# A minibinder at the surface of ADP-ribose pyrophosphatase

The target is ADP-ribose pyrophosphatase from an Elusimicrobiota bacterium.

Target sequence: MSLTPGLAAGNWPERFSVRAYGLLLRDGKALMARSRFKGKTFVNFPGGGVEVGEAPVEALKREFREETGVEASVGPLIYASHGLHVSGQVPLQLVSLFWEVTVAGEPRLEGNGDDVVHNFWCALADAPRLEMFSADLEFLEWRLRHG

Starting minibinder sequence: MTLKERLVEKMKKKASKEDEEAFAREFLDVDDDFEDLDAVKRAVRKIRKRVPESIIKRIWEILDEVQEQ

The two are predicted to dock like this:
């Protein structure tokens, strides 16, 4: 099977990054994490990259706890990236997975002292206006149309 | 210059001697080049229990000062 027209050898990222994110909904709002790296801020659902030797649900729980201070109970997988997503910073091809999650306690809204500046609740309809990556926007557009 | 090299350089200029020694001991053993956020988080995770939290805080402060090239 040939590559997509317009892509030459060497245009493709050399590595994959599988991302595991949690959708925690309360009263129609999703919990979001705002992070800073190299002077730039961006917003994601809580979660992050899956490490070699780690299951995606393990990564989600690990990242969720690091970012929010609470343990996530992981429900069903609700979405996986349909499109081709490439990081603009590093030659990574991204595959993002989104699970429903619940928590028993209250997520910390204060930052985690590391990369997370703060967490906040955002109505899903407002989320596309945030500084989010293309894979997250794809999920949001799908979710807003289907549920 | 790699992000790791830049971080080491800035730590030497801003840390106390005690903090610099702890950082150098643990950080130089990390097998990662700190190319992206995931790499940095991975490195921090590896050293967190081996260095004072003030060093972890300083790492993030320095990274926030670093501009994307």
């Amino acid at each position: 099977m040939s590559l997509t027209p317009g892509l030459a050898a060497g245009n493709w990222p050399e590595r994959f990054s599988v991302r595991a994110y949690g959708l925690l909904l309360r009263d129609g709002k999703a919990l979001m994490a705002r992070s800073r790296f190299k002077g730039k801020t961006f917003v994601n659902f809580p979660g992050g990259g899956v490490e070699v030797g780690e299951a995606p649900v393990e990564a989600l729980k690990r990242e969720f706890r690091e970012e929010t201070g609470v343990e996530a109970s992981v429900g069903p997988l609700i979405y996986a990236s349909h499109g081709l997503h490439v990081s603009g910073q590093v030659p990574l091809q991204l595959v993002s997975l989104f699970w429903e999650v619940t928590v028993a306690g209250e997520p910390r809204l204060e930052g985690n002292g590391d990369d997370v500046v703060h967490n906040f609740w955002c109505a899903l309809a407002d989320a596309p206006r945030l500084e989010m990556f293309s894979a997250d926007l794809e999920f949001l557009e799908w979710r807003l149309r289907h549920g | 210059m790699t992000l790791k090299e830049r971080l080491v350089e800035k730590m030497k200029k801003k840390a106390s001697k005690e903090d610099e020694e702890a950082f150098a001991r643990e950080f130089l053993d990390v097998d990662d080049d700190f190319e992206d956020l995931d790499a940095v988080k991975r490195a921090v995770r590896k050293i967190r229990k081996r260095v004072p939290e003030s060093i972890i805080k300083r790492i993030w402060e320095i990274l926030d000062e670093v501009q994307e090239q």

None of these binders has been made or assayed; structures and binding effects alike are predictions.

## The binder's third and fourth helices

Trial 1 makes Lys17Pro and Asp64Asn in the starting binder, and predicted binding is improved. Asp64, in the fourth helix, forms a salt bridge with target Arg36. Asparagine gives up that bridge but still rests against the arginine, and it hydrogen-bonds to the backbone of target Lys38 and Gly39. An amide can donate hydrogen bonds where a carboxylate cannot, which may explain the gain. Binder Asp36 also gains contact with target Val90. Position 17, in the second helix, has no lasting target contact before or after, though an indirect contribution is possible. Both substitutions pass into the current lead.

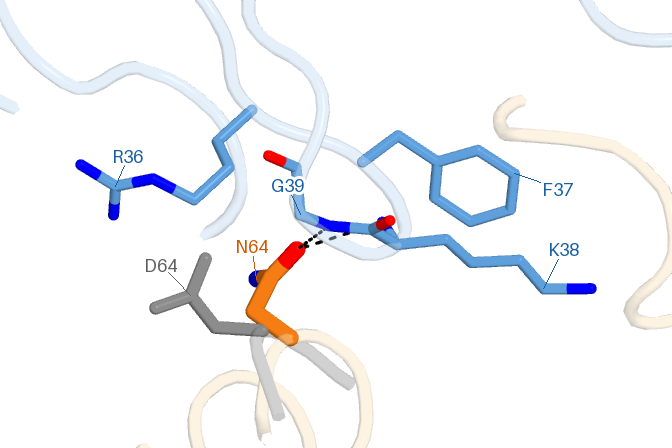
Asp64Asn, with the old side chain in gray, the new one in orange, and target Arg36, Phe37, Lys38 and Gly39 in blue. Here and below, any dashes link polar atoms that lie close in one sampled model; the description keeps to bonds found in a majority of the models.

Trial 2 pairs Lys41Arg with Arg48Tyr in the third helix, for a large predicted loss. In the current lead, Lys41 forms salt bridges with target Glu63, Glu67 and Asp115, and Arg48 with target Asp114. The variant cannot be placed reliably on the target, so its contacts are unknown. Tyrosine removes a positive charge, and arginine's broad head may fit poorly among acids that accommodate a compact lysine tip.

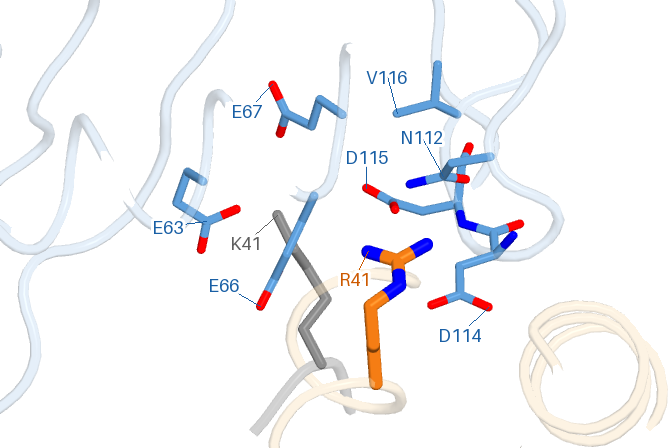
Lys41Arg, overlaid on the current lead's pose, near target Glu63, Glu67 and Asp115.

In trial 3, Leu37Val, Asp38Asn, Val40Tyr and Asn64Ser greatly reduce predicted binding. In the current lead's third helix, Leu37 lies against target Phe37, Phe42 and Asp115, Val40 touches the same Phe37, and Asp38 pairs with target Arg19. No dependable pose emerges. Reshaping the nonpolar contact, neutralizing Asp38 and shortening the hydrogen-bonding side chain at 64 could each be costly.

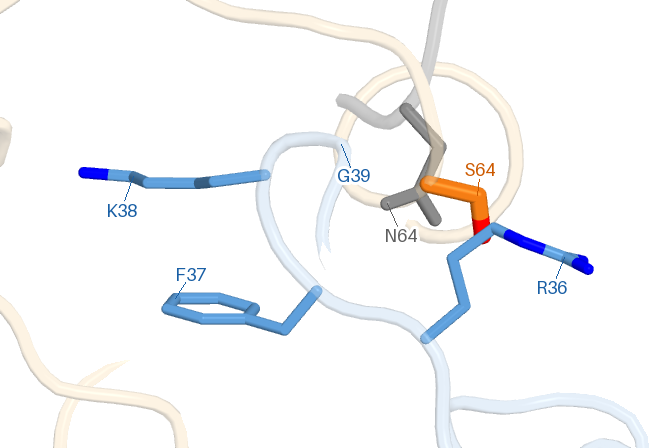
Asn64Ser beside target Arg36, Phe37, Lys38 and Gly39.

Trial 4 combines Leu37Lys, Asp38Asn, Arg48Phe and Lys57Arg, and the predicted loss is large. The variant's placement is uncertain, but it puts a charge where leucine meets the target's phenylalanines and removes the charges that pair with target Arg19 and Asp114. Binder Lys57, in the fourth helix, only grazes target Gly113, making its replacement a less likely cause.

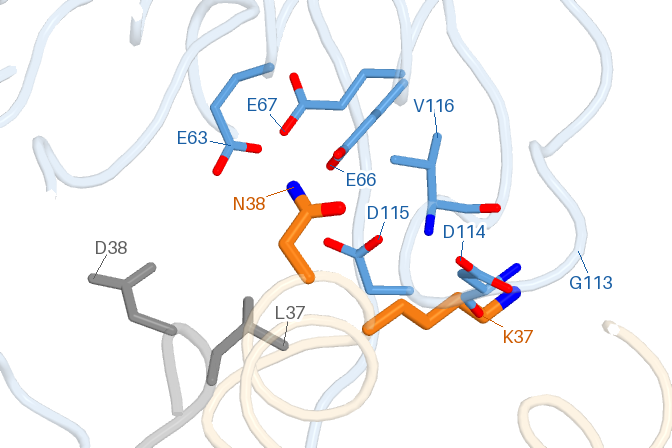
Asp38Asn and Leu37Lys, overlaid on the current lead's pose, with target Glu63, Glu67, Asp114 and Asp115.

## The binder's loops and charged helix face

With Phe34Met, Leu37Thr, Asn64Tyr and Gln67Leu in trial 5, predicted binding is sharply reduced and the pose becomes unreliable. Binder Phe34, in the loop before the third helix, has a backbone hydrogen bond to target Lys38, while Gln67 in the tail has no steady partner. Threonine offers less nonpolar surface than Leu37, and tyrosine probably cannot reproduce the hydrogen bonds of the much shorter Asn64.

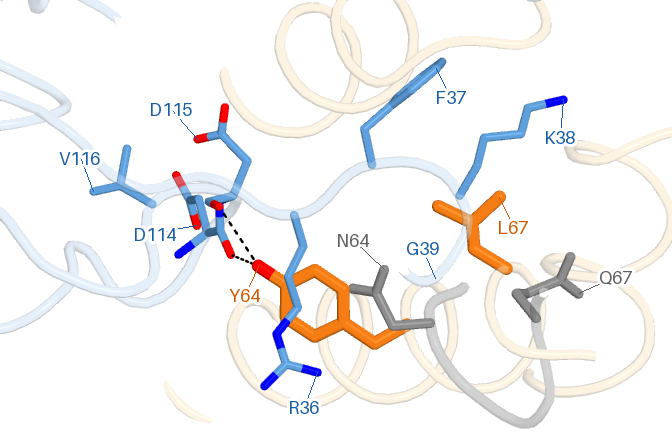
Asn64Tyr and Gln67Leu with target Arg36 through Gly39, Asp114 and Asp115.

Trial 6, Arg42Lys with Arg45Asp, brings a large predicted loss. Both positions lie in the third helix, where Arg42 pairs with target Glu51 and Arg45 with target Glu63 and Glu66. Arg45 also sits against the like-charged target Arg62, so an acid might seem attractive there. It would face the glutamates as well, however, and their repulsion may be why no clear binding arrangement appears.

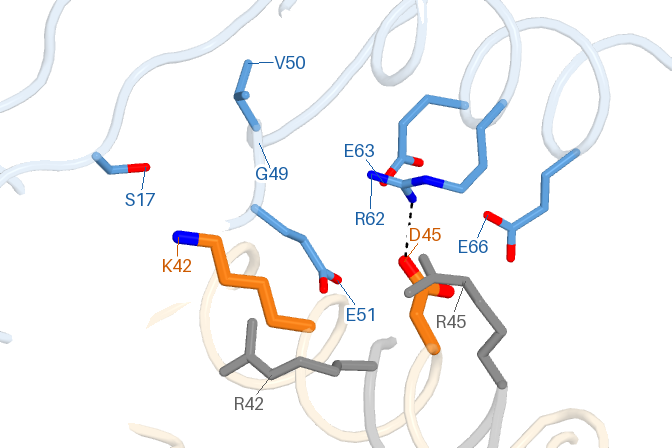
Arg45Asp and Arg42Lys with target Glu51, Arg62, Glu63 and Glu66.

Trial 7 introduces Arg45Glu, Ile56Val, Glu68Ile and Gln69Phe, and predicted binding is far lower. The variant has no trustworthy pose. In the current lead, Ile56 only brushes target Asp114, and tail residues 68 and 69 make no persistent contact. The charge reversal at 45, opposite the target's glutamates, is therefore the likeliest cause, although it is not tested alone.

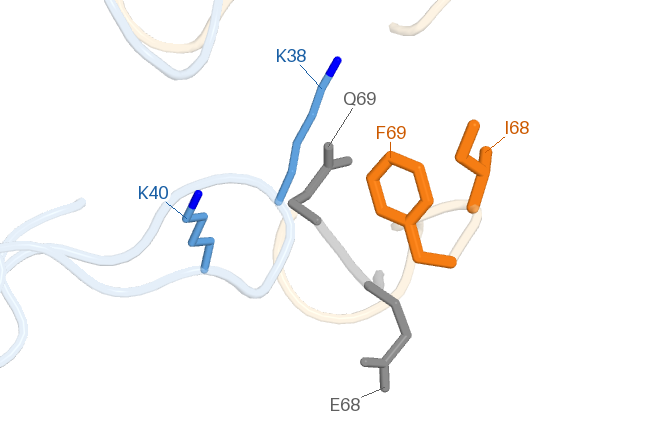
Gln69Phe and Glu68Ile, overlaid on the current lead's pose, near target Lys38 and Lys40.

## Around the target's Phe37 and Lys38

Phe34Tyr, Arg48Tyr, Leu63Glu and Gln69Glu make up trial 8, a large predicted loss. Binder Leu63, in the fourth helix, nestles against target Phe37 and Lys38. Glutamate might suit the lysine but is a poor partner for an aromatic face, and tyrosine at 48 cannot keep the salt bridge to target Asp114. With the complex poorly defined, both explanations remain inferences.

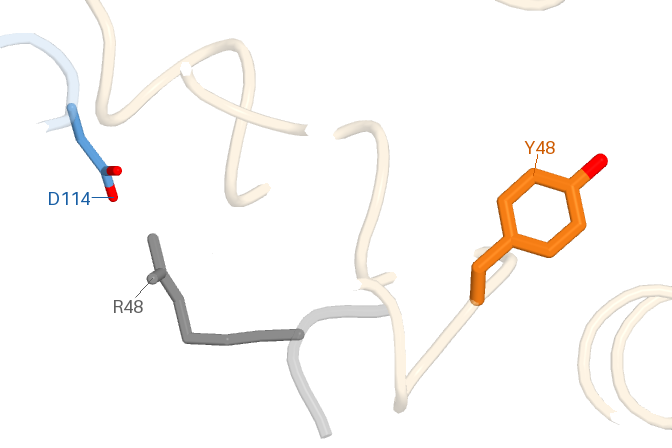
Arg48Tyr, overlaid on the current lead's pose, beside target Asp114.

In trial 9, Glu35Met, Arg45Lys, Leu63Pro and Glu68Met strongly reduce predicted binding, leaving no credible pose. Binder Glu35 is a loop residue touching target Val90, and lysine at 45 retains the positive charge. Proline is the most suspect change, since it lacks the backbone hydrogen a helix needs and could distort the segment facing target Phe37 and Lys38.

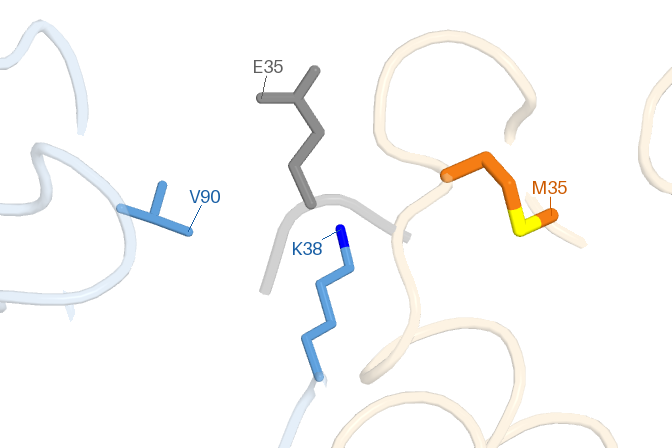
Glu35Met, overlaid on the current lead's pose, with target Lys38 and Val90.

Trial 10 makes Glu35Arg, Leu37Ala, Ile56Ala and Leu63Trp, with a large predicted loss. The new contacts cannot be assigned, but the binder's surface against target Phe37 changes considerably. Alanine removes most of Leu37's side chain, while tryptophan may overfill the space at 63. Arginine at 35 also brings positive charge toward target Lys38.

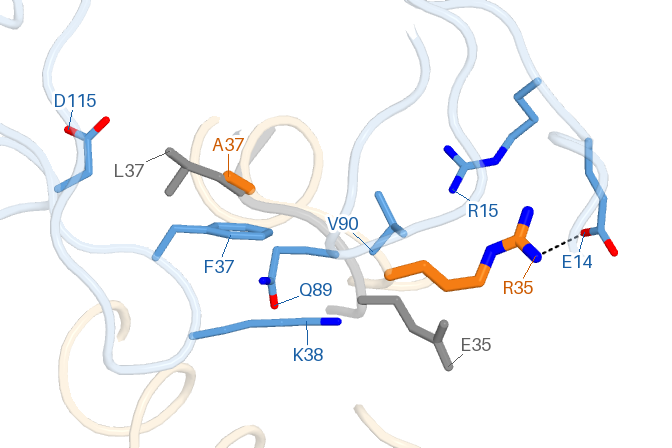
Glu35Arg and Leu37Ala with target Arg15, Phe37, Lys38, Val90 and Asp115.

Trial 11 combines Leu28Gly, Val44Ile, Ser54Glu and Leu63Ile, with a large predicted gain. The substituted residues' own contacts do not explain it: Ile63 meets target Phe37 and Lys38 as leucine does, position 44 still only skims target Asp114, and positions 28 and 54 have no steady partners.

The differences appear elsewhere. Binder Asp33 takes over from Phe34 in making a backbone hydrogen bond to target Lys38, binder Glu35 gains a salt bridge to that lysine, and binder Trp60 now reaches target Phe37. Binder Asp36 and Leu37 lose touch with target Val90 and Asp115, respectively. This suggests a small resettling of the binder that cannot be credited to any one substitution. All four are carried into the current lead.

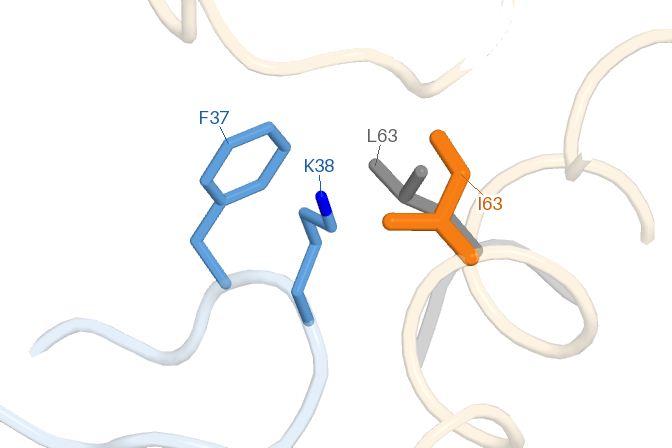
Leu63Ile beside target Phe37 and Lys38.

After Lys10Phe and Glu53Lys in trial 12, predicted binding is essentially unchanged. These positions, in the first and fourth helices, make no regular target contact in either form, which probably explains their tolerance. Binder Asn64 adds a hydrogen bond to the backbone of target Phe37 without evident benefit, and neither substitution is kept.

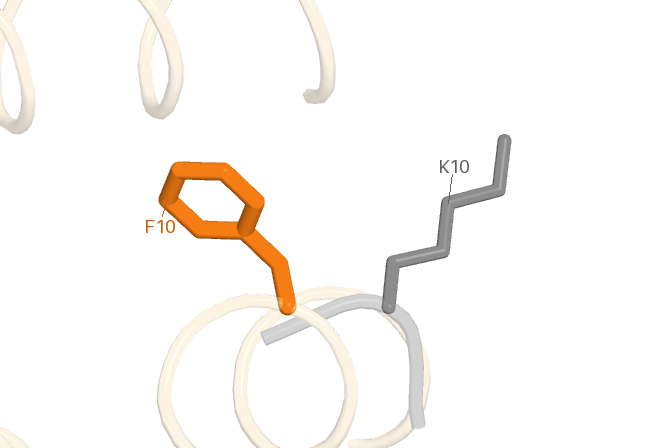
Lys10Phe, with no target residue close enough to draw.

Trial 13 brings together Leu3Met, Glu35Leu, Leu37Arg and Trp60Tyr, and predicted binding is greatly reduced. Arg37 looks well connected: it stays against target Phe37 and Phe42, hydrogen-bonds to target Ser35 and Asn44, and pairs with target Asp115. Yet it also approaches the like-charged target Arg19.

Meanwhile, Met3 loses leucine's contact with target Lys38, and Leu35 has a backbone hydrogen bond to that lysine in place of a salt bridge. Tyr60 still touches target Asp114 and Asp115 but lacks tryptophan's hydrogen bond to Asp114 and its contact with target Phe37. Binder Lys41 also stops lying against Asp115. The new polar contacts apparently cannot offset these losses and the cost of drawing a charge out of water.

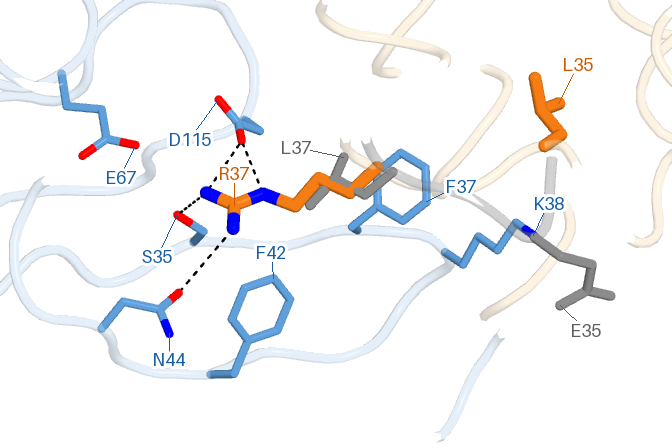
Leu37Arg and Glu35Leu with target Ser35, Phe37, Lys38, Phe42, Asn44 and Asp115.

## The target's Arg19 and nearby glutamates

Trial 14, comprising Phe34His, Asp38His, Ile44Ala and Arg48Gln, gives a large predicted loss and no settled pose. The substitutions remove the charges that pair binder Asp38 with target Arg19 and binder Arg48 with target Asp114. Phe34 and Ile44 hardly reach the target, so any effect of replacing them may act through the binder's own fold.

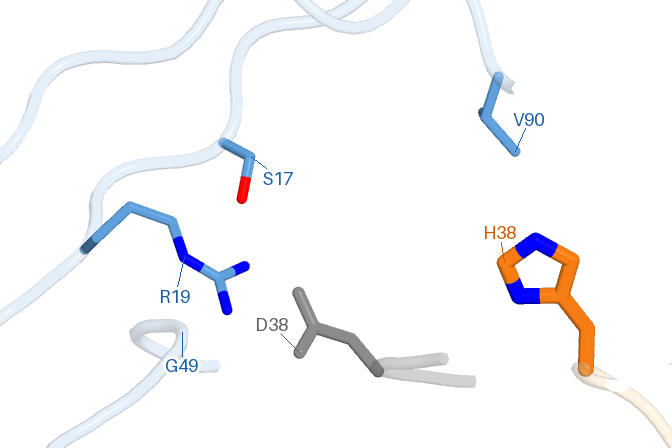
Asp38His, overlaid on the current lead's pose, with target Ser17, Arg19, Gly49 and Val90.

In trial 15, Glu35Trp, Asp38Tyr, Arg42Lys and Ile63Leu sharply reduce predicted binding. Tyr38 lies against target Arg19, Gly48, Gly49 and Glu63 but forfeits the salt bridge to Arg19. Lys42 touches target Glu51 without pairing with it, and Trp35 trades the salt bridge to target Lys38 for a backbone hydrogen bond. Leu63 only grazes target Phe37 through Gly39, and binder Asp33 loses its bond to Lys38.

There is some compensation, as binder Asp36 picks up target Arg19 and binder Phe34 and Leu37 reach target Pro91 and Asp115, respectively. Even so, added bulk seems a poor exchange for the original charge pairs.

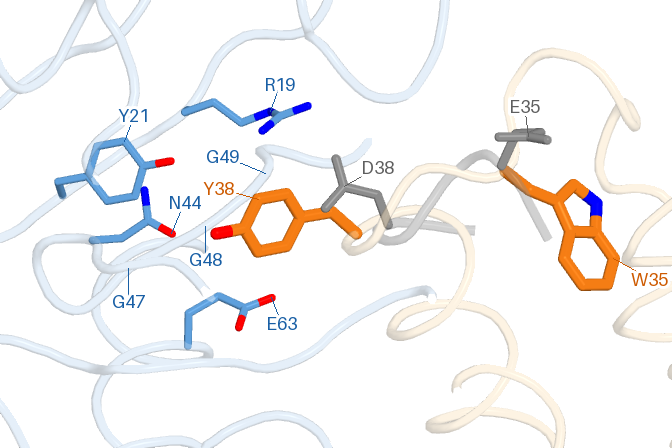
Asp38Tyr and Glu35Trp with target Arg19, Gly48, Gly49 and Glu63.

Trial 16 makes Leu3Gln, Asp33Glu, Val40Ile and Arg45Ser, and the predicted loss is large. In the current lead, Arg45 bridges to target Glu51 as well as Glu63 and Glu66, which a short, neutral serine cannot do. That may be why the binder's placement becomes uncertain, though the other changes could disturb target Lys38, met by Leu3 and Asp33, or target Phe37, met by Val40.

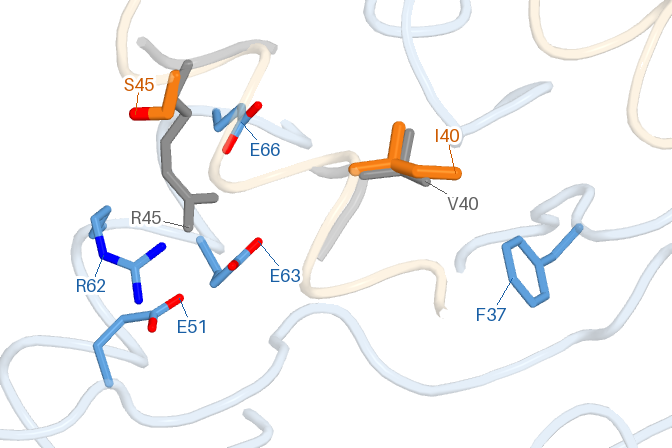
Arg45Ser and Val40Ile with target Phe37, Glu51, Arg62, Glu63 and Glu66.

## The aromatic patch and its rim

With Leu37Asn and Asn64Ser in trial 17, predicted binding is much reduced. Asn37 still touches target Phe37 and hydrogen-bonds to target Asp115, but it loses target Phe42. Ser64 keeps none of asparagine's contacts. Binder Val40 and Trp60 also come away from target Phe37, and binder Asp33 from target Lys38, while binder Glu68 gains contact with target Gly39. The pattern suggests that contacts around the aromatic patch depend on one another.

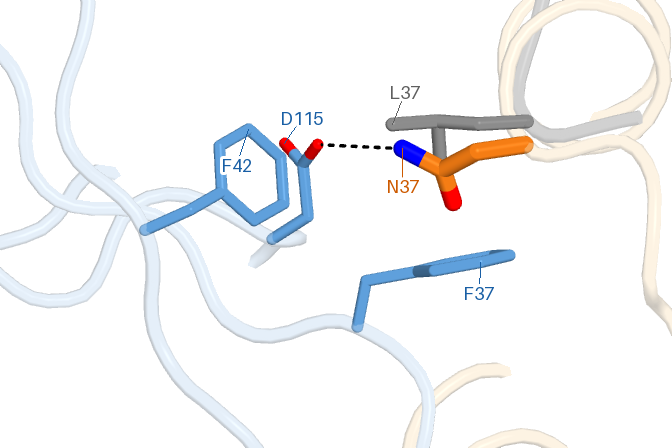
Leu37Asn with target Phe37, Phe42 and Asp115.

Phe34Trp, Leu37Met, Ile44Arg and Ile63Glu, in trial 18, produce a large predicted loss. No pose is firm enough to show new contacts. Methionine keeps position 37 nonpolar but changes its shape, and tryptophan enlarges a loop residue at the patch's edge. Replacing both isoleucines with charged residues may matter more, particularly at 63, which faces target Phe37.

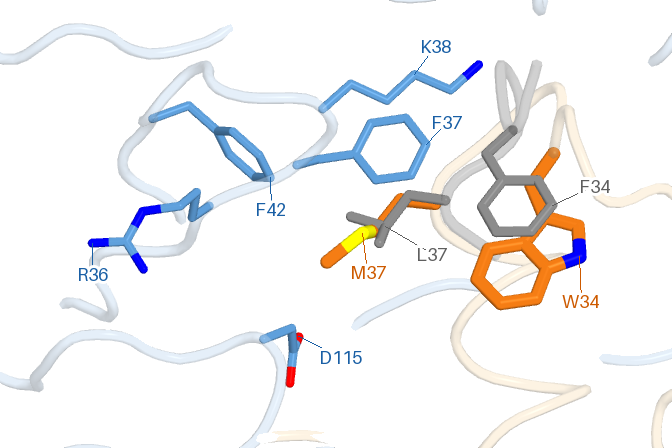
Leu37Met and Phe34Trp with target Arg36, Phe37, Lys38, Phe42 and Asp115.

Trial 19 combines Asp33Thr, Phe34Leu, Arg42Lys and Ile44Phe, and predicted binding is strongly reduced. The variant's position on the target is unresolved, as is the cause. The loop changes may upset Asp33's backbone bond to target Lys38, lysine may again fail to pair with target Glu51, and phenylalanine may crowd the third helix.

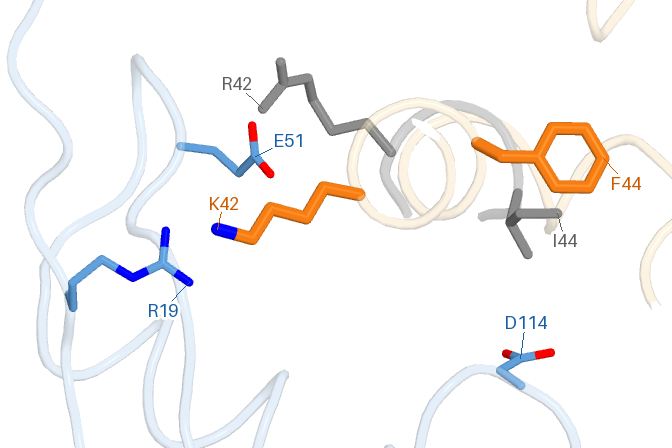
Arg42Lys and Ile44Phe, overlaid on the current lead's pose, with target Arg19, Glu51 and Asp114.

## The interface as a whole

The best design is that of trial 11, which carries Lys17Pro, Leu28Gly, Val44Ile, Ser54Glu, Leu63Ile and Asp64Asn. It shows a large predicted gain over the start, and its interface is modelled with confidence.

Final sequence: MTLKERLVEKMKKKASPEDEEAFAREFGDVDDDFEDLDAVKRAIRKIRKRVPEEIIKRIWEIINEVQEQ

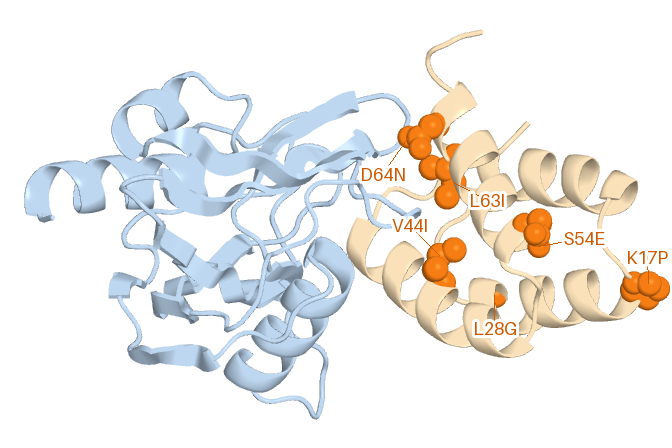
The final complex, with the target in pale blue, the binder in pale orange and the side chains that differ from the start as orange spheres.

The predictions favor a closely fitted nonpolar cluster around target Phe37, made of binder Leu37, Val40, Trp60 and Ile63. Leu37 also reaches target Phe42, and every variant that replaces it, whether with a smaller, polar, charged or more flexible residue, shows a large predicted loss. Isoleucine or leucine is accommodated at 63, whereas glutamate, proline and tryptophan appear only in losing variants.

Beside this cluster, they favor complementary charges: binder Lys41 for target Glu63, Glu67 and Asp115, binder Arg42 and Arg45 for the target's glutamates at 51, 63 and 66, binder Arg48 for target Asp114, and binder Asp38 for target Arg19. At the rim, they favor an amide at binder position 64 that bonds to the target backbone, and a loop whose Asp33 and Glu35 engage target Lys38.

Because every trial changes several residues, these preferences are inferred from combinations. Taken together, the predictions argue against neutralizing or reversing the third helix's charges, treating lysine and arginine as interchangeable, or adding charge or much bulk at the aromatic patch. They favor keeping these anchors and making modest changes around them.